An arginine on a strand of the target, a nucleotidyltransferase domain-containing protein from Micrococcaceae, offers a binder three things at once: a positive charge, hydrogen-bonding groups and a long side chain to lie against. The surrounding site mixes acidic residues with nonpolar patches on strands and helices.

Target sequence: MIQAAKGTDLFIEFLSQRIGLWPLSPLQVTLFGSAARGDMGNRSDIDLLFIIPDGASDDLYERIADLAVEAYGLTGNDVRPMTYEAAEVHVAPIFDSITSEGIHVYGDEGWLRRRLAGKTAA

Starting nanobody sequence: QVQLQESGGGLVQAGGSLRLSCAASGRTSRIYAMAWFRQTPGKEREFVAAIKLFTLRTLYADSVKGRLTISRGNAKNTVSLQMNVLKPDDTAVYYCAAEIQKPFNEFDYWGQGTQVTVSS

Modelled complex:
Amino acid sequence: MIQAAKGTDLFIEFLSQRIGLWPLSPLQVTLFGSAARGDMGNRSDIDLLFIIPDGASDDLYERIADLAVEAYGLTGNDVRPMTYEAAEVHVAPIFDSITSEGIHVYGDEGWLRRRLAGKTAA
Amino acid sequence: QVQLQESGGGLVQAGGSLRLSCAASGRTSRIYAMAWFRQTPGKEREFVAAIKLFTLRTLYADSVKGRLTISRGNAKNTVSLQMNVLKPDDTAVYYCAAEIQKPFNEFDYWGQGTQVTVSS
């Protein structure tokens, strides 16, 4: 059990440490998809959700791209950032999957869940 | 919004070469990948080549491997398709497409297309 999560824990820590150095922080970063479920193939993409502030500058998008390149170098798998500005987040099936299976990486772990609950409660 | 503009199409003799270019404008910081597709009348649009802009990893249709090369161009958010040893079967409208950082693997933006005609 603990042994199977060891490589994922190190990768999460790598991501979190890098993001923590950014001048502007994402609101929430979550690993999802096959990497989060532990059933990746050799050529599977690593899926990362980034929820970022509205009106984010090109600099933040470029830092996300640079992180994806660095993570590709470490893992050998393409890293696919799924980047949403906060106002773009609406109820959708992909977010149900992320809230149920995702692994927290950085920021406010409850942001997505609270945003979706607010949308459905209306 | 992203706008895509193709250039470089034209008429070329079989065995010749042509270089297509595609420039993206608008909110380009979100672009994850760019690709070329082609279409002949009466057929569905077919994939030619793609490049992931972060890693520069490429993917090619089997029919074009070794003859066509996709690469990042000199300008930011520009890609090129170098087309060598052209055959009449390569005659088509070539479309540039872009995929943005979103959860679905599909091309969200398309150019108007540029005609490539290969004469025998």

Numbering runs sequentially along each chain rather than by an antibody scheme, making this arginine R80. The nanobody meets the site with all three binding loops, CDR1, CDR2 and CDR3. All structures and binding outcomes here are computed predictions, not measurements. Each mutant is made from, and compared with, the parent sequence, meaning the best design so far.

## Mutant 1: position 54

The replacement is F to W at position 54 in CDR2, where phenylalanine rests against the target's A65, A68 and P81. This mutant is predicted to bind more weakly and is set aside. It cannot be placed reliably on the target, perhaps because the larger ring crowds the helix.

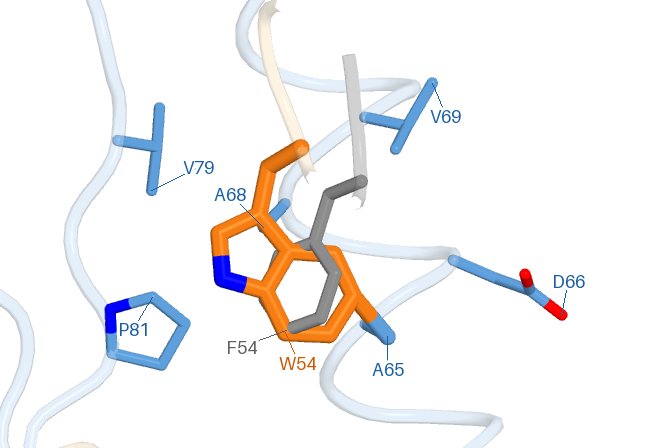
F to W at position 54, with the old side chain gray, the new one orange and target residues, including A65, A68 and P81, blue. The close-ups each come from a single predicted structure, whose polar contacts are dashed; a bond that most other predictions lack is treated as absent in the text.

## Mutant 2: positions 57 and 100

R to T at position 57 accompanies I to L at position 100. In CDR2, R57 touches target Y72 and forms a salt bridge with D78, but lies near the target's positive R43. I100, in CDR3, has no steady contact.

The modelled interaction gets stronger, and both replacements enter the parent sequence. T57 hydrogen-bonds to D78, and the L100 backbone to R80. Relief of charge repulsion may contribute, although the two effects cannot be separated.

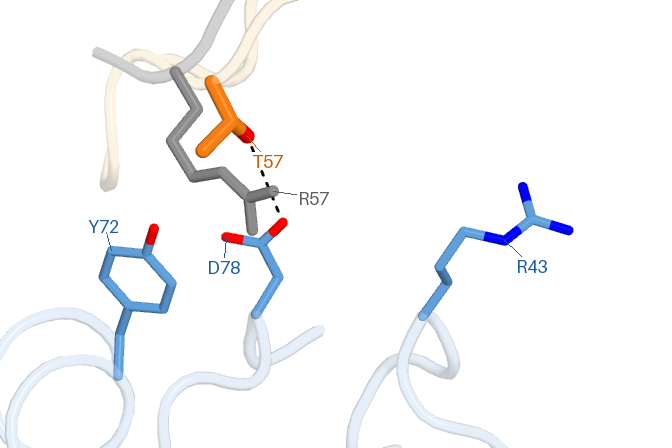
R to T at position 57, beside target R43, Y72 and D78.

## Mutant 3: position 99

E to Y at position 99 changes the CDR3 glutamate that forms a salt bridge with target R80. The replacement is predicted to weaken binding greatly and is dropped. No dependable arrangement of the complex emerges, probably because neutral tyrosine cannot supply the charge that pairs with arginine.

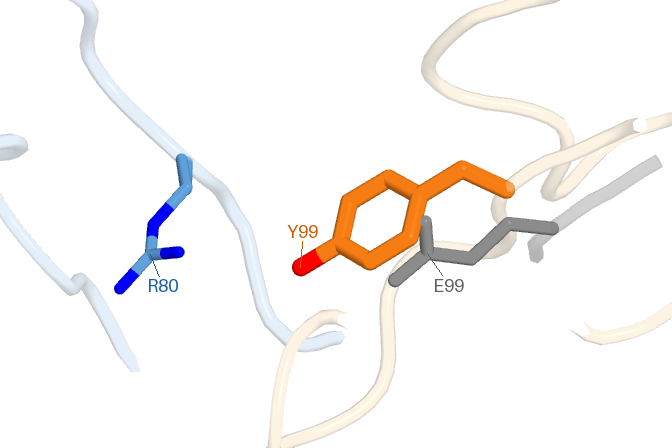
E to Y at position 99, with target R80.

## Mutant 4: position 52

K to Y at position 52 exchanges a CDR2 lysine that pairs with two target loop acids, D45 and D78. Predicted binding is much weaker, so lysine stays. The binder's placement becomes uncertain, suggesting that these aspartates need a positive partner.

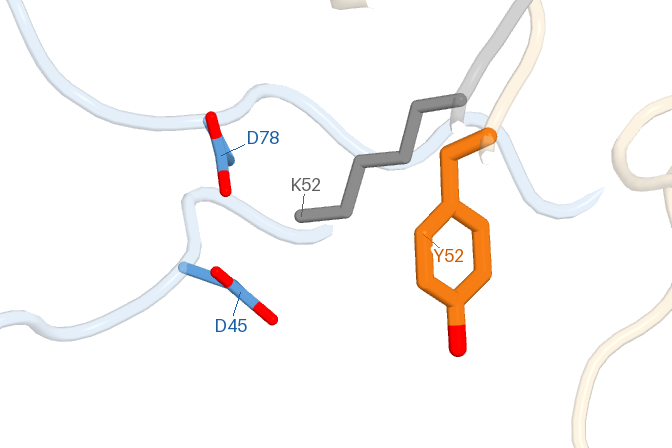
K to Y at position 52, near target D45 and D78.

## Mutant 5: position 101

In CDR3, the replacement is Q to M at position 101. Glutamine lies against target P81 and T83, hydrogen-bonds to T83, and makes backbone hydrogen bonds with R80 and T83.

This mutant is predicted to bind more tightly and becomes the parent sequence. M101 retains the packing and the backbone bond with T83 while reaching target Y61, so a flexible, nonpolar chain seems to suit this patch. Elsewhere, binder R30 switches its salt bridge from E88 to D58, and binder R27 loses its bridge to E85.

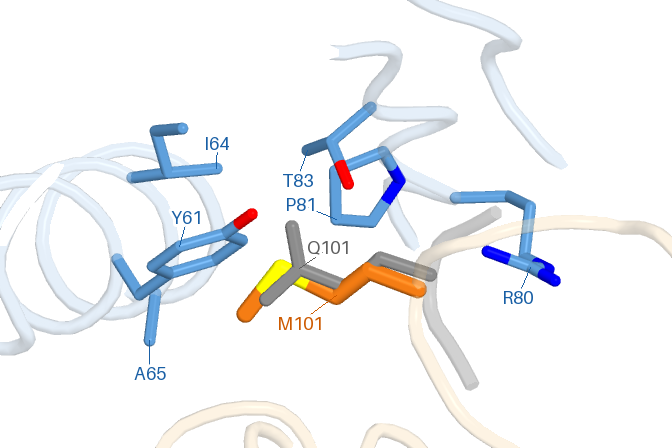
Q to M at position 101, among target Y61, P81 and T83.

## Mutant 6: positions 54 and 56

F to A at position 54 is paired with L to G at position 56. F54 contacts target A65, A68 and P81, whereas L56 has no regular partner. The pair is predicted to be helpful and is kept.

A54 only grazes A65 and V69, and G56 remains free. Binder K102 gains a backbone hydrogen bond to R80, while M101 loses packing against T83. Less bulk might let CDR2 settle more easily, but the contacts give no clear explanation.

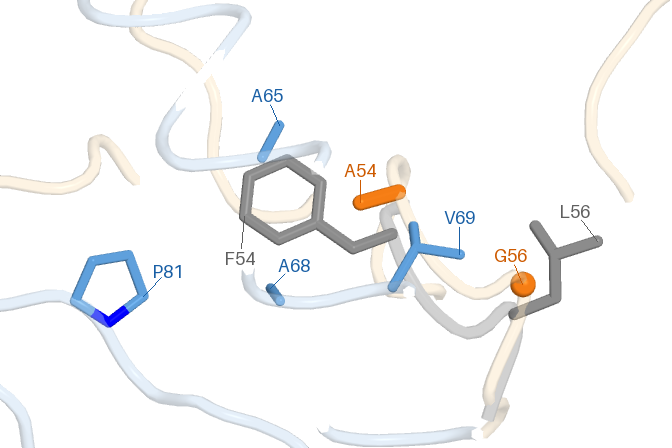
F to A at position 54 and L to G at position 56, with target A65, A68, V69 and P81.

## Mutant 7: positions 52 and 102

K to F at position 52 comes with K to Q at position 102. K52 pairs with target D45 and D78; K102 pairs with E88 and bonds to R80 through its backbone. The modelled interaction gets weaker, and both lysines stay.

The binder now sits differently, with F52 against target L10, F11, F14 and L74, and Q102 lacking a steady contact. Losing both charges plausibly removes anchors for the earlier orientation.

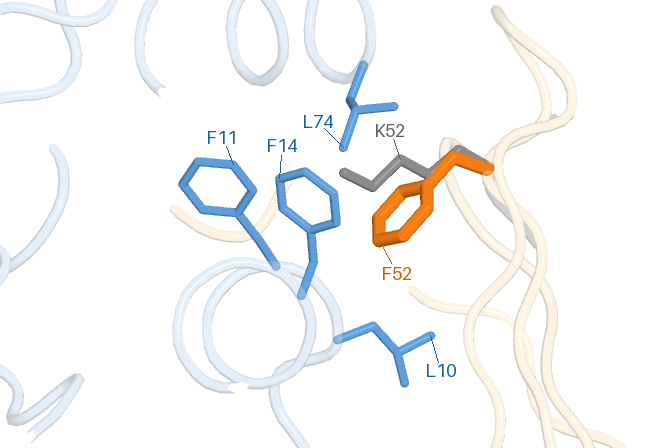
K to F at position 52, with the old binder overlaid on the new pose beside target L10, F11, F14 and L74.

## Mutant 8: positions 32 and 103

Y to E at position 32 joins P to V at position 103. Y32, in CDR1, lies against target R80 and P81, and P103 against M82 and Y84. The combination is predicted to be very harmful and is discarded. No reliable complex results, and the loss of either ring's packing could be responsible.

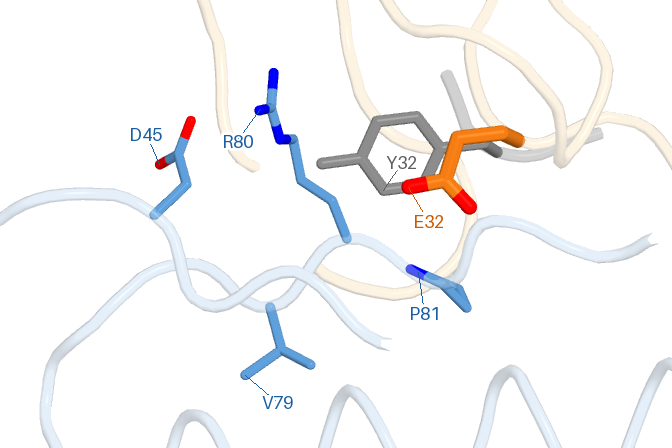
Y to E at position 32, near target D45, R80 and P81.

## Mutant 9: positions 29 and 57

This mutant carries S to G at position 29 and T to I at position 57. The old residues hydrogen-bond to target D58 and D78, respectively. It is predicted to bind more weakly and is not retained.

G29 bonds to D58 through its backbone, while I57 touches Y72 and D78 without a hydrogen bond. Binder T55 also loses its bond to D78, and L100 and K102 lose theirs to R80. These losses apparently outweigh new hydrogen bonds from binder R27 and R30.

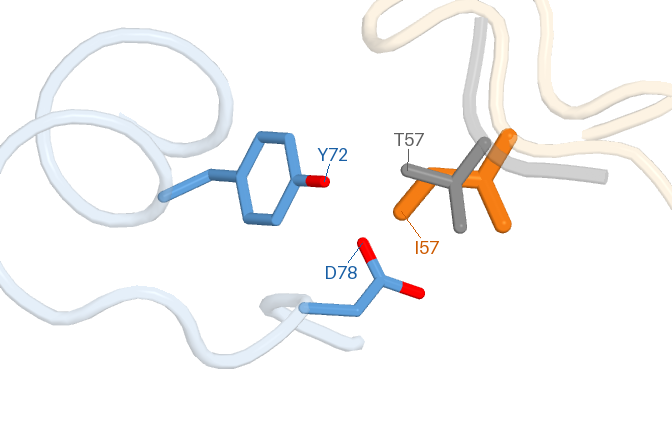
T to I at position 57, beside target Y72 and D78.

## Mutant 10: positions 102 and 104

K to Y at position 102 and F to M at position 104 alter CDR3, where K102 engages target E88 and R80, and F104 touches M82. Together they are predicted to weaken binding, so neither is kept. Y102 lies against Y84 and E88, and M104 has no lasting contact. The new packing may not repay the lost salt bridge.

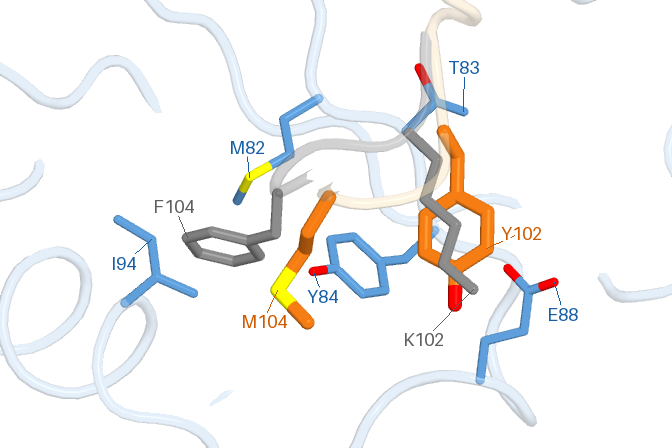
K to Y at position 102 and F to M at position 104, with target M82, Y84 and E88.

## Mutant 11: positions 104 and 105

F to N at position 104 accompanies N to G at position 105. F104 touches target M82, while N105 has no steady contact in the parent sequence. The pair is predicted to strengthen binding and is carried forward.

Neither new residue consistently touches the target. Binder K102 gains packing against E88 but loses its backbone bond to R80. The contacts leave the gain unexplained, though glycine could ease the loop's conformation.

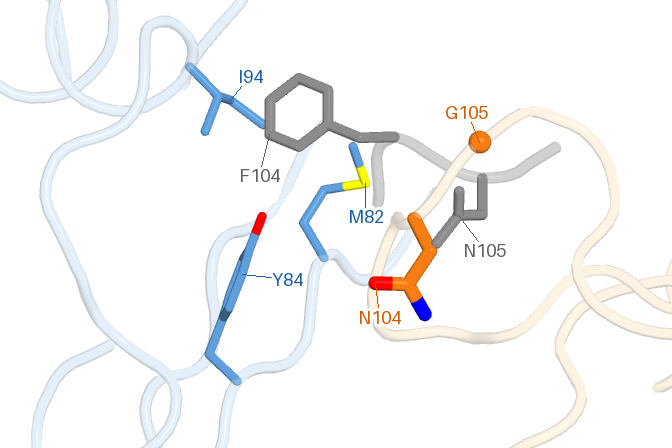
F to N at position 104 and N to G at position 105, with target M82, Y84 and I94.

## Mutant 12: positions 32 and 100

Y to V at position 32 is combined with L to V at position 100. Y32 rests on target R80 and P81, and the L100 backbone bonds to R80. The modelled interaction gets much weaker, leaving the parent sequence unchanged. The binding geometry is unresolved; short, branched valine may fail to replace the ring or may distort CDR3.

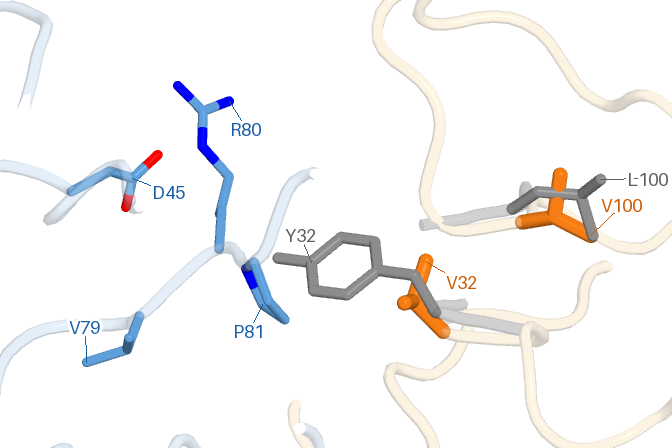
Y to V at position 32 and L to V at position 100, near target R80 and P81.

## Mutant 13: positions 57 and 99

T to F at position 57 and E to G at position 99 change the residues that hydrogen-bond to target D78 and pair with R80, respectively. This mutant is predicted to bind far more weakly and is dropped. It has no convincing placement. As with tyrosine at 99, the missing negative charge is a likely cause, though F57 may contribute.

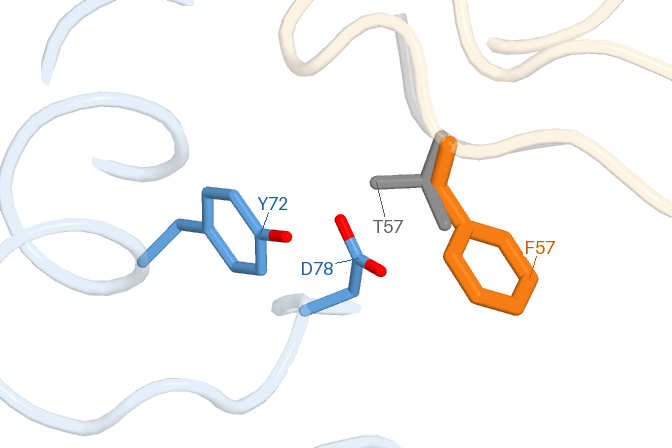
T to F at position 57, with the mutant overlaid on the earlier pose beside target Y72 and D78.

## Mutant 14: positions 32 and 101

Y to W at position 32 comes with M to L at position 101. Y32 contacts target R80 and P81. M101 now touches I64, P81 and T83, with backbone bonds to R80 and T83. The pair is predicted to be highly harmful and is rejected. Without a trustworthy structure the cause is uncertain, but side-chain shape may matter at either site.

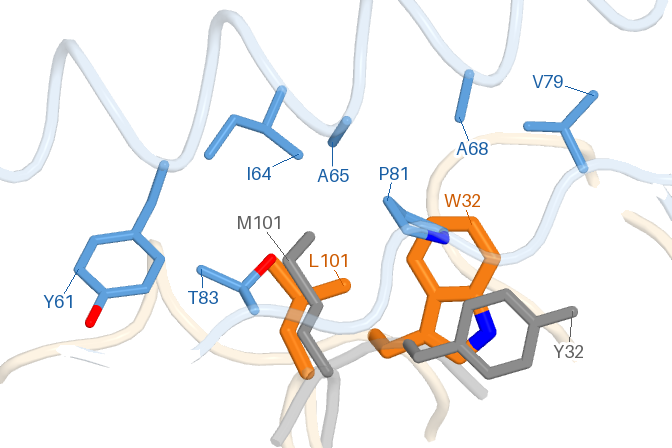
M to L at position 101 and Y to W at position 32, with target Y61, I64, P81 and T83.

## Mutant 15: positions 54 and 101

A to G at position 54 joins M to F at position 101. A54 touches target A65, and M101 lies against I64, P81 and T83. Predicted binding weakens sharply, so neither replacement stays. No clear binding mode appears. A rigid ring may not fit methionine's space, or glycine may loosen CDR2 too much.

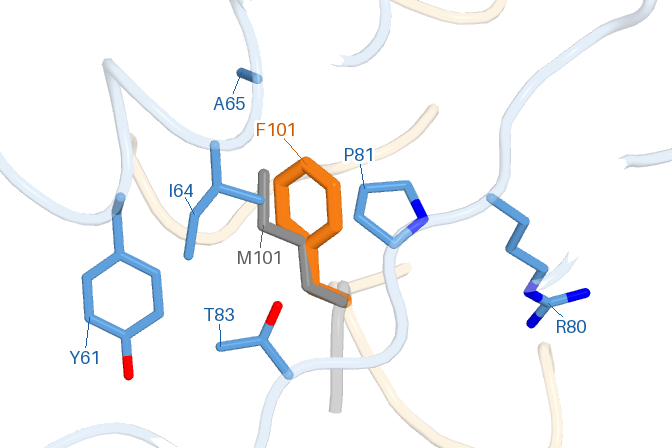
M to F at position 101, among target I64, P81 and T83.

## Mutant 16: positions 52 and 101

K to L at position 52 is paired with M to Q at position 101. K52 bridges target D45 and D78, while M101 contacts I64, P81 and T83. The modelled interaction gets far weaker, and the mutant is discarded. Its orientation is undetermined. Both replacements probably contribute, given the earlier single replacements at these positions.

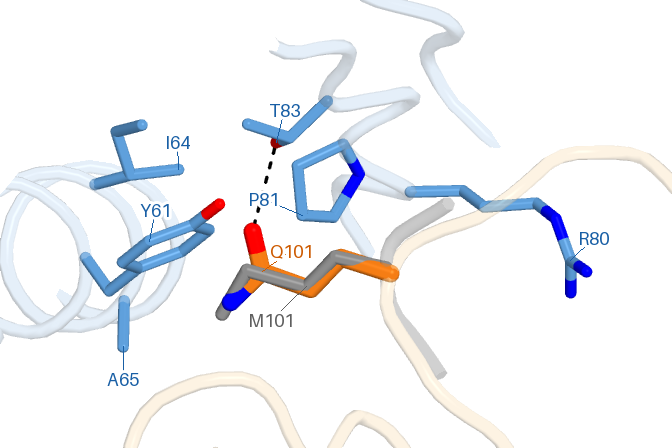
M to Q at position 101, near target I64, P81 and T83.

## Mutant 17: positions 29 and 57

S to R at position 29 and T to I at position 57 exchange residues that hydrogen-bond to target D58 and D78. The pair is predicted to be harmful and is set aside.

R29 forms salt bridges with D58 and E62, I57 touches Y72 and D78, and binder Y32 gains a hydrogen bond to D78. However, positions 55 and 57 lose their bonds to D78, and L100 and M101 lose theirs to R80. The gains seem insufficient to compensate.

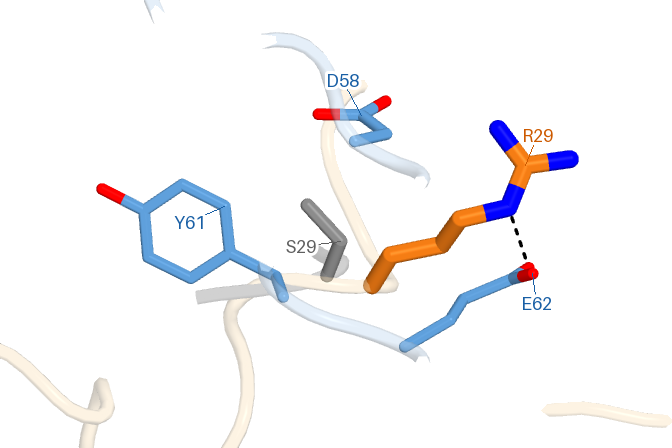
S to R at position 29, beside target D58, Y61 and E62.

## Mutant 18: positions 57 and 100

T to L at position 57 accompanies L to G at position 100. T57 hydrogen-bonds to target D78, and the L100 backbone to R80. These replacements are predicted to weaken binding greatly and are not kept.

L57 rests against Y72 and D78, while G100 has no steady contact. Among other shifts, binder T55 again loses its bond to D78, and M101 leaves I64. Lost hydrogen bonds and a more mobile CDR3 may both matter.

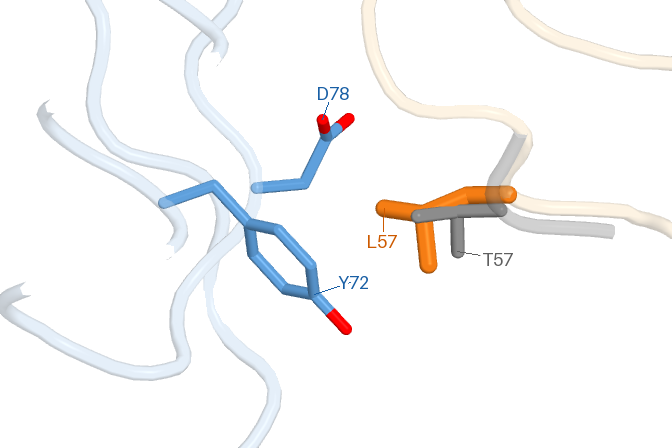
T to L at position 57, with target Y72 and D78.

## What the target favors

Mutant 11 is the best design overall and is predicted to bind far more tightly than the starting nanobody, with a confidently modelled interface. It carries A54, G56, T57, L100, M101, N104 and G105.

Final sequence: QVQLQESGGGLVQAGGSLRLSCAASGRTSRIYAMAWFRQTPGKEREFVAAIKLATGTTLYADSVKGRLTISRGNAKNTVSLQMNVLKPDDTAVYYCAAELMKPNGEFDYWGQGTQVTVSS

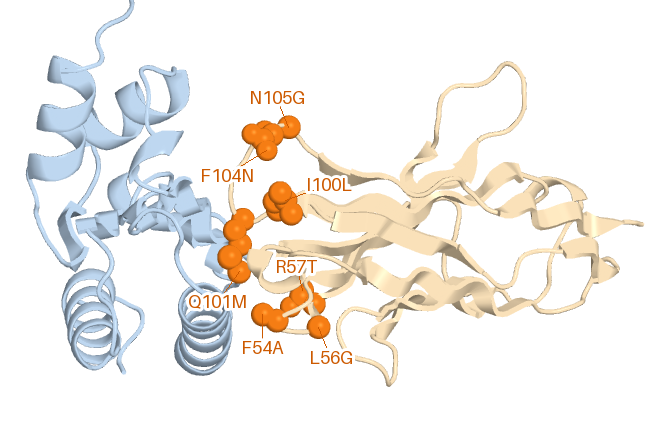
The final complex, with the target pale blue, the binder pale orange and side chains that differ from the start as orange spheres.

The predictions favor matched charges: lysine at binder position 52 for target D45 and D78, glutamate at 99 for R80 and, less certainly, lysine at 102 for E88. At 101 they favor flexible, nonpolar methionine, which reaches I64 and P81 while its backbone pairs with T83.

Evidence from paired replacements is less direct. It supports tyrosine at 32 against R80 and P81, leucine at 100, proline at 103 against M82 and Y84, and a small hydrogen-bonding residue at 57 that joins binder T55 on D78. Alanine suits 54 when glycine occupies 56, and 104 needs no aromatic ring when glycine follows it. Binder S29, R30 and K76 complete the interface at the acidic helix bearing D58 and E62.

The predictions argue against neutralizing 52 or 99, enlarging 54 to tryptophan, and trading the hydrogen bond at 57 for nonpolar bulk.